# Mutating a minibinder against a head-tail connector protein

The target is a head-tail connector protein from Sutterellaceae.

Target sequence: MSDYKSNPLVSVKELCDYVRCEPGIDDDLLSSLALAATGQCQHYVTREELTVGGTDGGKFPAITEPQFAQIQLWIKAHVAYWYNHRESAGQKLEIQPSVKYLLDSVRTYD

Starting binder sequence: SEEEEALRVLKEAILEMRDKGEISETQYQSIIDFIDSSERQKNFIIQFGKIIKKSKKKGKSISDIVRIAIGYLLWNIAEANQ

This is the structural model for those sequences.
């Protein structure tokens, strides 16, 4: 079973480095944001398994290493996007178009 | 239930942000409506409430967490309208 809370696709350490936060301060928050991004990634690509080789029981072609790298970058970008609102609650920030389309290769497989 | 309490804690914190002028009345109402109608994101919304409650018990500032939750919610509202 995919337990991305205990086995995240992007580690809390890597997320902390990416957002440039002090280690140990926001670990719970970063973990929760990563889980949220993972769930939204699963929804967008219509898959439960997001790791290399995942097929959702043969329902889809196996996820490749480049596709997995795109998944990880998508997660990092969204965690950072949400985390950066800590300074500006009401602003509707634009997300970069390249980030919006990172998952298209995973979503468009057959 | 614990989940209902987490949602109440989150909504109260968001209401405070509106009262401080950090979000508009329109933003506030959209967020509350989304929380109430959300099915797919409900578990993650509840997690924000749990983190806020935990931080308050520890005497920590919750402002950053609440702002992040608002950013997440506004992002999802925008995505739902596409």
């Amino acid at each position: 079973m995919s337990d991305y809370k205990s086995n995240p696709l992007v580690s809390v350490k890597e997320l902390c480095d990416y957002v440039r936060c002090e280690p140990g301060i926001d670990d719970d928050l970063l973990s929760s944001l990563a889980l949220a991004a993972t769930g939204q990634c699963q929804h967008y690509v219509t898959r439960e398994e997001l790791t290399v080789g995942g097929t959702d029981g043969g329902k889809f072609p196996a996820i490749t290493e480049p596709q997995f790298a795109q998944i990880q970058l998508w997660i990092k970008a969204h965690v950072a996007y949400w985390y950066n609102h800590r300074e500006s609650a009401g602003q509707k920030l634009e997300i970069q178009p390249s980030v919006k389309y990172l998952l298209d290769s995973v979503r468009t497989y057959d | 239930s614990e989940e209902e309490e987490a949602l109440r804690v989150l909504k109260e914190a968001i209401l405070e942000m509106r009262d401080k002028g950090e979000i508009s009345e329109t933003q506030y109402q959209s967020i509350i409506d989304f929380i109430d109608s959300s099915e797919r994101q409900k578990n993650f919304i509840i997690q924000f409430g749990k983190i806020i409650k935990k931080s308050k018990k520890k005497g920590k500032s919750i402002s950053d967490i609440v702002r992040i939750a608002i950013g997440y919610l506004l992002w999802n509202i925008a995505e739902a309208n596409q």

All structures and binding changes described here are computed predictions, not experimental observations.

## R67E, I70V and L74F

Q: How would binding shift if the binder took on R67E, I70V and L74F?

A: It is predicted to weaken sharply, so the starting design remains the incumbent, the best so far and the base for the next variant. On binder helix 4, R67 rests against target E87 and A89, while I70 and L74 graze target A89 and G90, respectively. The variant has no reliable pose. Glutamate may be repelled by E87, though the mutations cannot be judged separately.

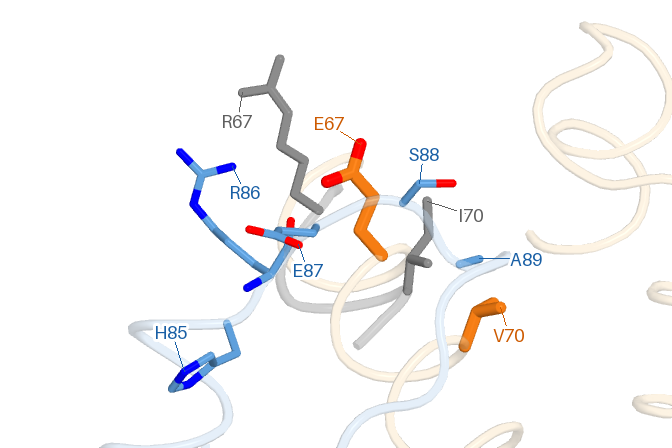
R67E and I70V near target R86, E87 and A89, with old side chains gray, new ones orange and target residues blue. Here and below, any dashes link polar atoms that lie close in one sampled model; the text counts only contacts that most of the models share.

## E22N, R40I and R67A

Q: Up, down or flat: how do E22N, R40I and R67A affect binding?

A: Far down, in the prediction, with no convincing placement. In the binder's loops, E22 only brushes target A89 and G90, and R40 has no steady partner. Losing R67's packing is therefore the likeliest cause.

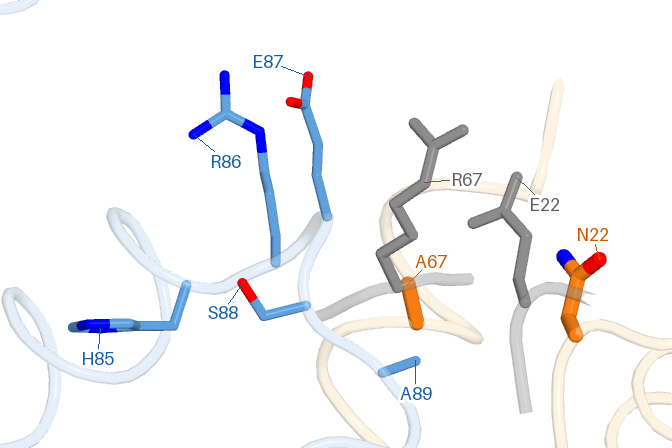
R67A and E22N with target E87 and A89.

## I68M, I70D and Y72F

Q: How would I68M, I70D and Y72F change engagement with the target?

A: Modelled engagement weakens greatly, leaving the pose uncertain. Binder I68 lies against target L29 and L33, and binder Y72 against target A36. Reshaping these side chains may spoil a hydrophobic fit, while I70D puts charge near the target's nonpolar A89.

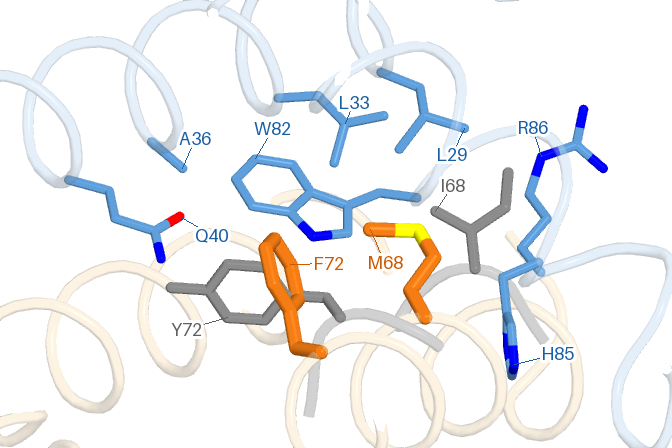
I68M and Y72F with target L29, L33 and A36.

## K54I, R67L and I70F

Q: How would binding shift with K54I, R67L and I70F?

A: It is expected to fall steeply, and no dependable complex emerges. K54, on binder helix 3, forms a salt bridge with target D28. Making both it and R67 hydrophobic plausibly sacrifices attraction to the target's acidic residues.

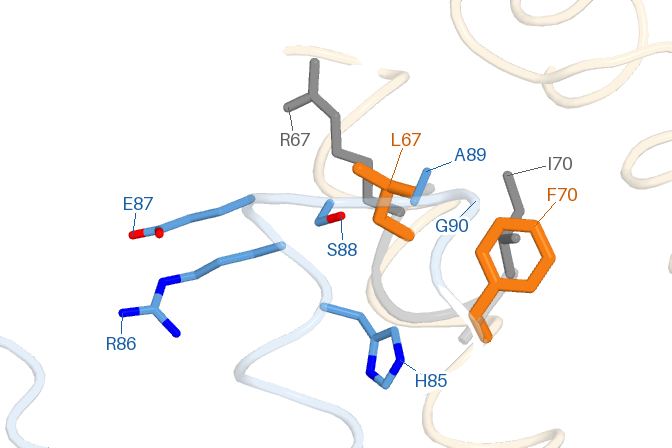
R67L and I70F overlaid beside target E87 and A89.

## I68K and Y72E

Q: Do I68K and Y72E send binding up, down or neither?

A: Far down, by prediction. The new contacts are unclear, but both mutations put charges where the incumbent meets target L29, L33 and A36. Burying charge against nonpolar side chains is usually costly.

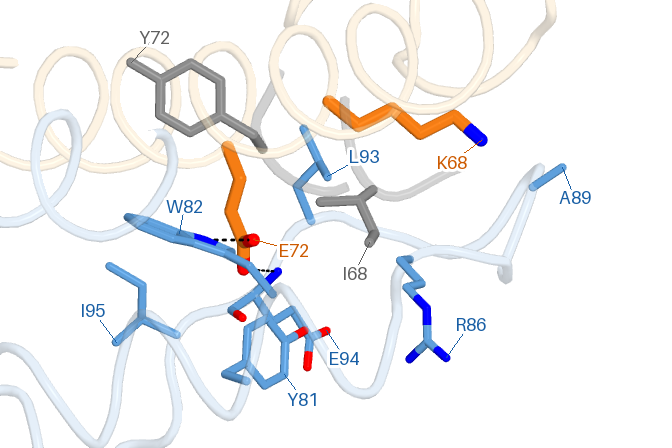
Y72E and I68K with target Y81, W82 and R86.

## E22D, F44M and Y72E

Q: What would E22D, F44M and Y72E do to engagement?

A: Predicted engagement drops heavily, with no settled pose. Binder F44, on helix 3, covers target L35 and G39. Removing its ring and Y72's probably costs more than shortening the peripheral E22.

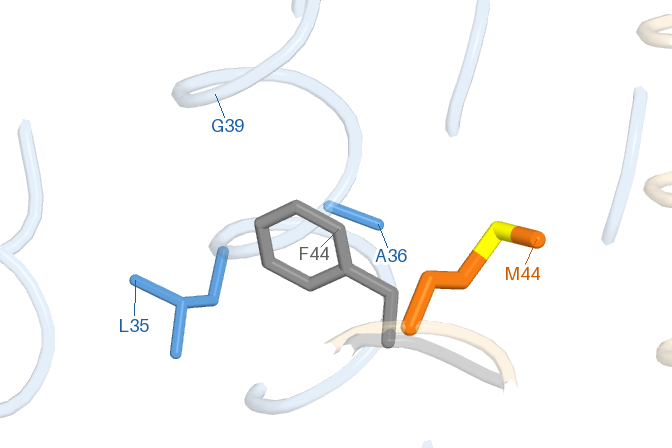
F44M overlaid beside target L35, A36 and G39.

## Q27M and K54Y

Q: How would binding respond to Q27M and K54Y?

A: It is predicted to weaken greatly. Q27, on binder helix 2, hydrogen-bonds to the backbone of target G90. Methionine cannot donate that bond, nor can tyrosine keep the salt bridge to target D28, which may explain why the variant finds no clear placement.

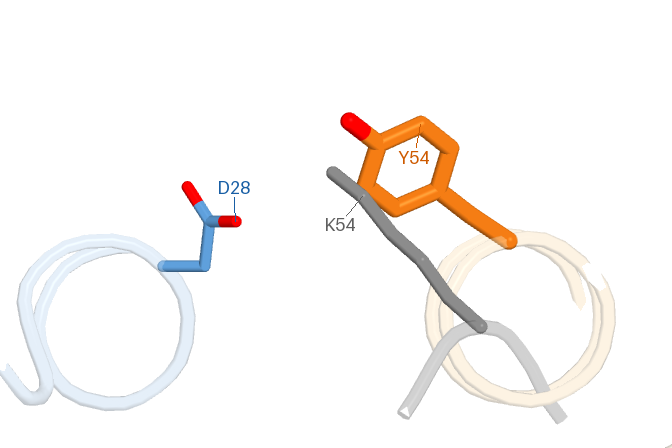
K54Y with target D28.

## I23M, I65L and N76Q

Q: Up, down or flat for I23M, I65L and N76Q?

A: Sharply down in the model, without a trustworthy pose. The binder's loop residue I23 contacts target A89; on helix 4, I65 meets target L29 and N76 has no steady partner. These contacts do not explain so large a loss from mild substitutions.

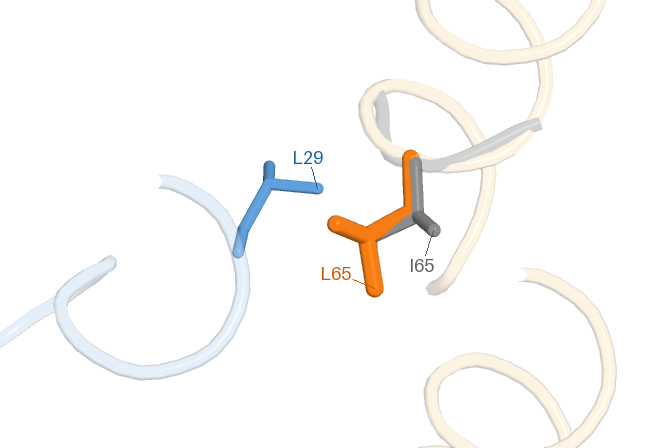
I65L overlaid beside target L29.

## K54R, W75Y and A78E

Q: How would K54R, W75Y and A78E change engagement?

A: Predicted engagement strengthens greatly, and this variant becomes the incumbent. Binder R54 keeps the salt bridge to target D28. On helix 4, Y75 retains tryptophan's packing against target Q40 and adds target I95. Where binder A78 hardly reaches target K92, the longer, negatively charged E78 lies against it and forms a salt bridge. That pairing is a plausible contributor, but the three mutations share the credit.

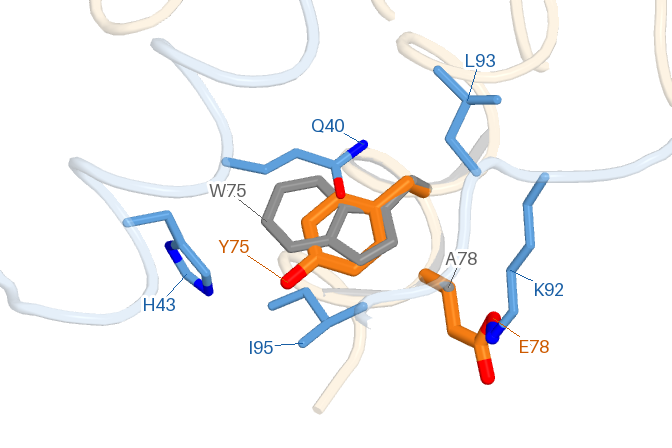
W75Y and A78E overlaid beside target Q40, K92 and I95.

## K58R and I68L

Q: How would binding shift if the binder took on K58R and I68L?

A: It is expected to weaken greatly, so neither is kept. On binder helix 3, R58 preserves lysine's salt bridge to target D28, and S55 gains a hydrogen bond to the same residue. Binder L68 keeps isoleucine's current partners, target S32 and L33, and adds target A36 and L93. The contacts leave the loss unexplained: touching more residues need not make a better design.

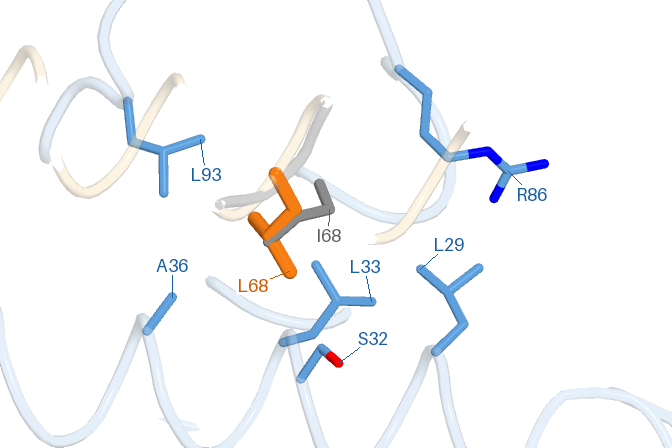
I68L with target S32, L33, A36 and L93.

## Q47I, R67N and E78W

Q: Up, down or flat: where do Q47I, R67N and E78W take binding?

A: Far down, as computed, with no credible pose. Binder Q47 leans on target L35, and binder R67 on target A89. Both contacts may suffer, and tryptophan cannot replace E78's salt bridge to target K92.

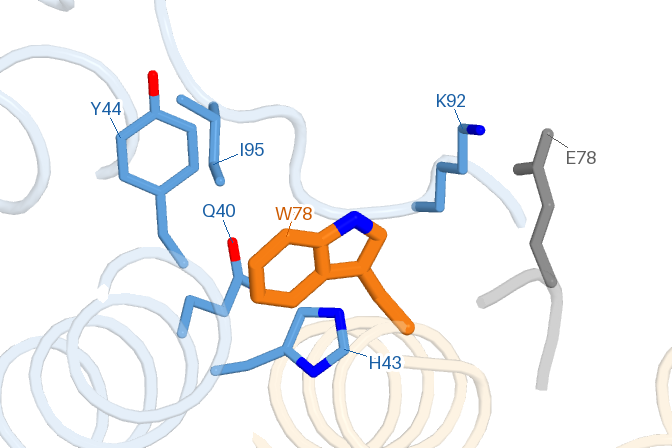
E78W overlaid beside target K92 and I95.

## F48Q, G71L and Y72D

Q: How would F48Q, G71L and Y72D alter engagement?

A: Modelled engagement falls steeply, and the placement is unresolved. Binder F48 covers target S32, L35 and A36, and binder Y72 meets target A36 and G39; smaller polar replacements probably forfeit that packing. Binder G71 shares a backbone hydrogen bond with target L93, a close approach that leucine could obstruct.

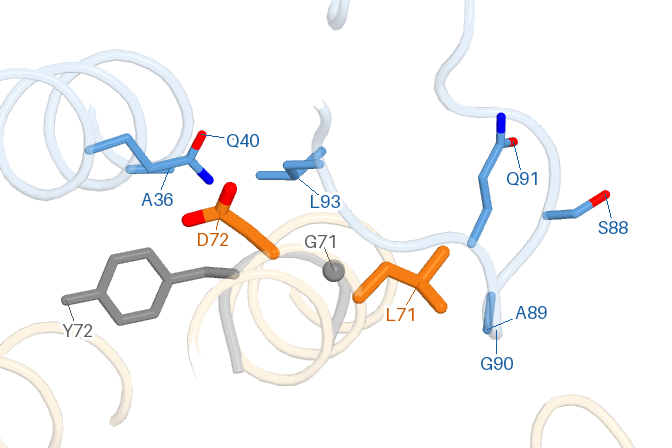
Y72D and G71L overlaid beside target A36 and L93.

## N43Y and I68V

Q: How would binding shift with N43Y and I68V?

A: It is predicted to strengthen, making this variant the incumbent. On binder helix 3, N43 has no steady partner, and Y43 only grazes target K5 and L35. Binder V68 keeps target L33, leaves S32 and picks up L29, Y83 and R86.

The pose shifts too. Binder R40 reaches target H43, binder F48 reaches target L29, binder F44 trades target G39 and Q42 for A36, and binder Q47 leaves target L35. Valine, smaller than isoleucine but still beta-branched, may permit this reseating, although its effect is not isolated.

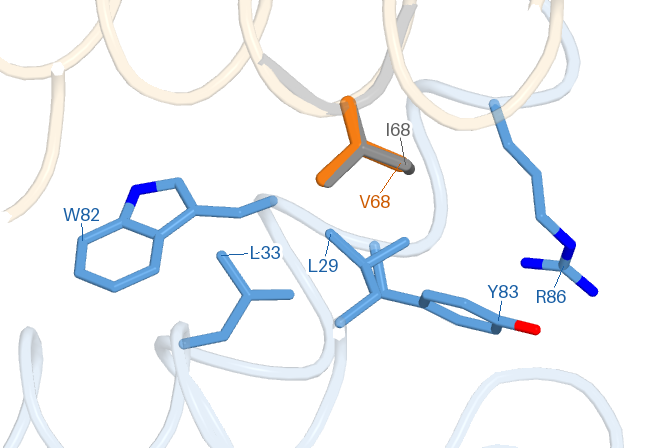
I68V overlaid beside target L29, L33, Y83 and R86.

## R67Y and V68Y

Q: Is binding up, down or flat with R67Y and V68Y?

A: Predicted binding is far down, with no reliable arrangement. Binder R67 now hydrogen-bonds to the backbone of target R86 and lies along R86 and A89. A rigid ring may not reproduce that reach, and another could overfill V68's niche.

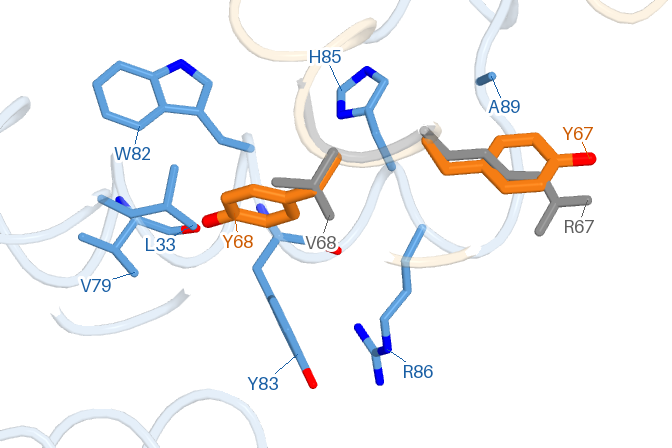
V68Y and R67Y overlaid beside target L33, Y83 and R86.

## E2K and Q47R

Q: How would E2K and Q47R change engagement?

A: Computed engagement weakens greatly, and the pose becomes doubtful. E2, on binder helix 1, has no lasting target contact, and Q47 merely brushes target S32. Both mutations make the binder more positive, but the contacts offer no clear explanation.

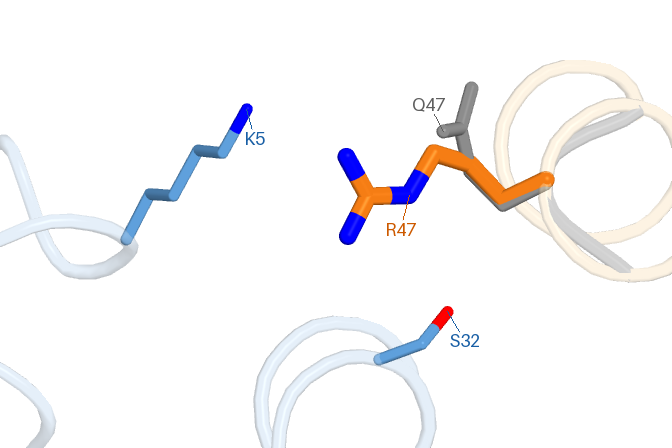
Q47R overlaid beside target K5 and S32.

## Y72S and L74F

Q: How would binding respond to Y72S and L74F?

A: It is expected to drop sharply, with no well-defined complex. Binder Y72 now nestles against target A36 and W82 and hydrogen-bonds to target Q40; serine is probably too short to do the same. Binder L74 only skims target A89, though a ring there could also hurt.

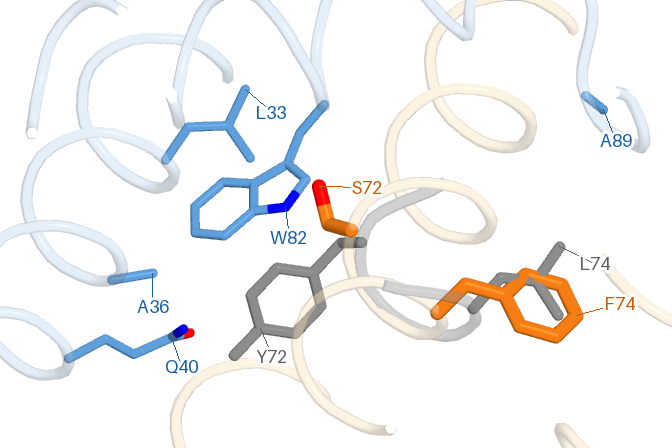
Y72S and L74F overlaid beside target A36, Q40, W82 and A89.

## I65L and V68E

Q: Up, down or flat for I65L and V68E?

A: Steeply down in the prediction, with no secure placement. Although target R86 is nearby, glutamate at binder position 68 would probably be buried against target L29 and L33. I65L may also disturb packing on that same L29.

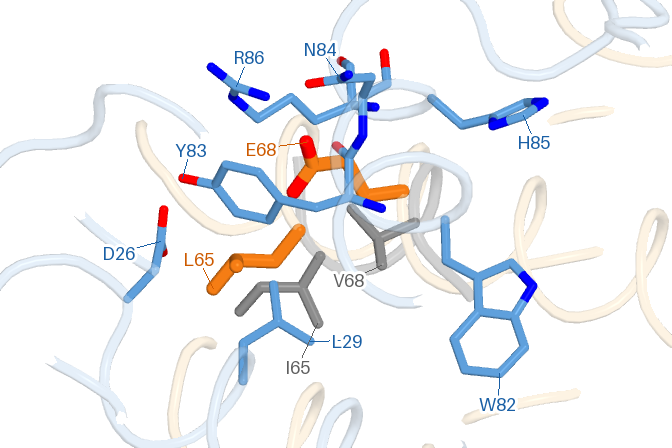
V68E and I65L overlaid beside target L29, Y83 and R86.

## Y43N, Q47R and L74F

Q: What would Y43N, Q47R and L74F do to engagement?

A: Predicted engagement weakens greatly, leaving no dependable pose. The replaced residues touch the target only lightly, at K5, L35, S32 and A89, which explains little. Q47R and L74F each appear in other losing variants, so this loss does not prove that binder Y43 is needed.

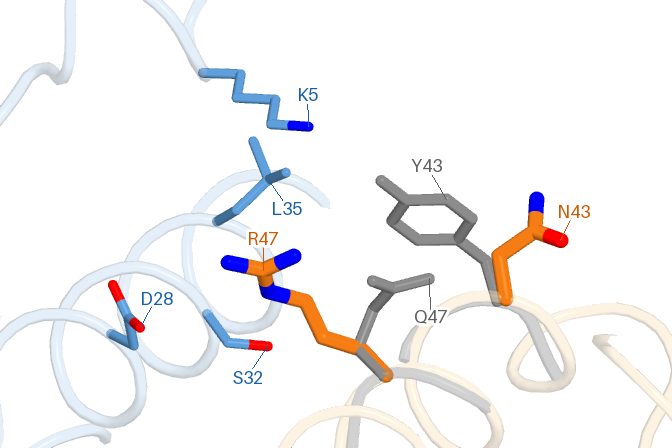
Q47R and Y43N overlaid beside target K5, S32 and L35.

## What the target wants from a binder

The best design carries N43Y, K54R, I68V, W75Y and A78E, and is predicted to bind far better than the start.

Final sequence: SEEEEALRVLKEAILEMRDKGEISETQYQSIIDFIDSSERQKYFIIQFGKIIKRSKKKGKSISDIVRVAIGYLLYNIEEANQ

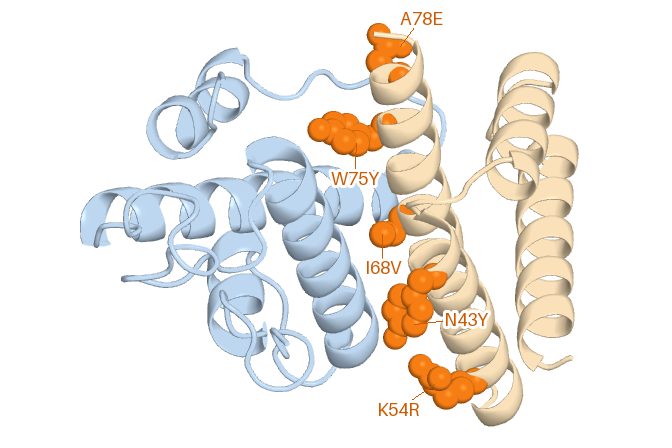
The final complex, with the target pale blue, the binder pale orange and mutated side chains as orange spheres.

The predictions favor a hydrophobic face on binder helices 3 and 4, where F44, F48, I51, I65 and a compact V68 cover the target's L29, L33, L35 and A36. Two binder tyrosines combine packing with hydrogen bonds: Y72 to target Q40, and Y75, which now lies against target H78, Y81 and W82, to H78. Around them, the favored design uses binder Q27 and R67 to bond with the target backbone at G90 and R86, binder N76 to bond with target Q40, and an acidic residue at 78 to pair with target K92.

Because every variant combines mutations, lessons about single positions remain inferences. On that footing, the predictions favor keeping R67 and the interface's aromatic rings, and avoiding charge or extra bulk at 68 and small or acidic side chains at 72.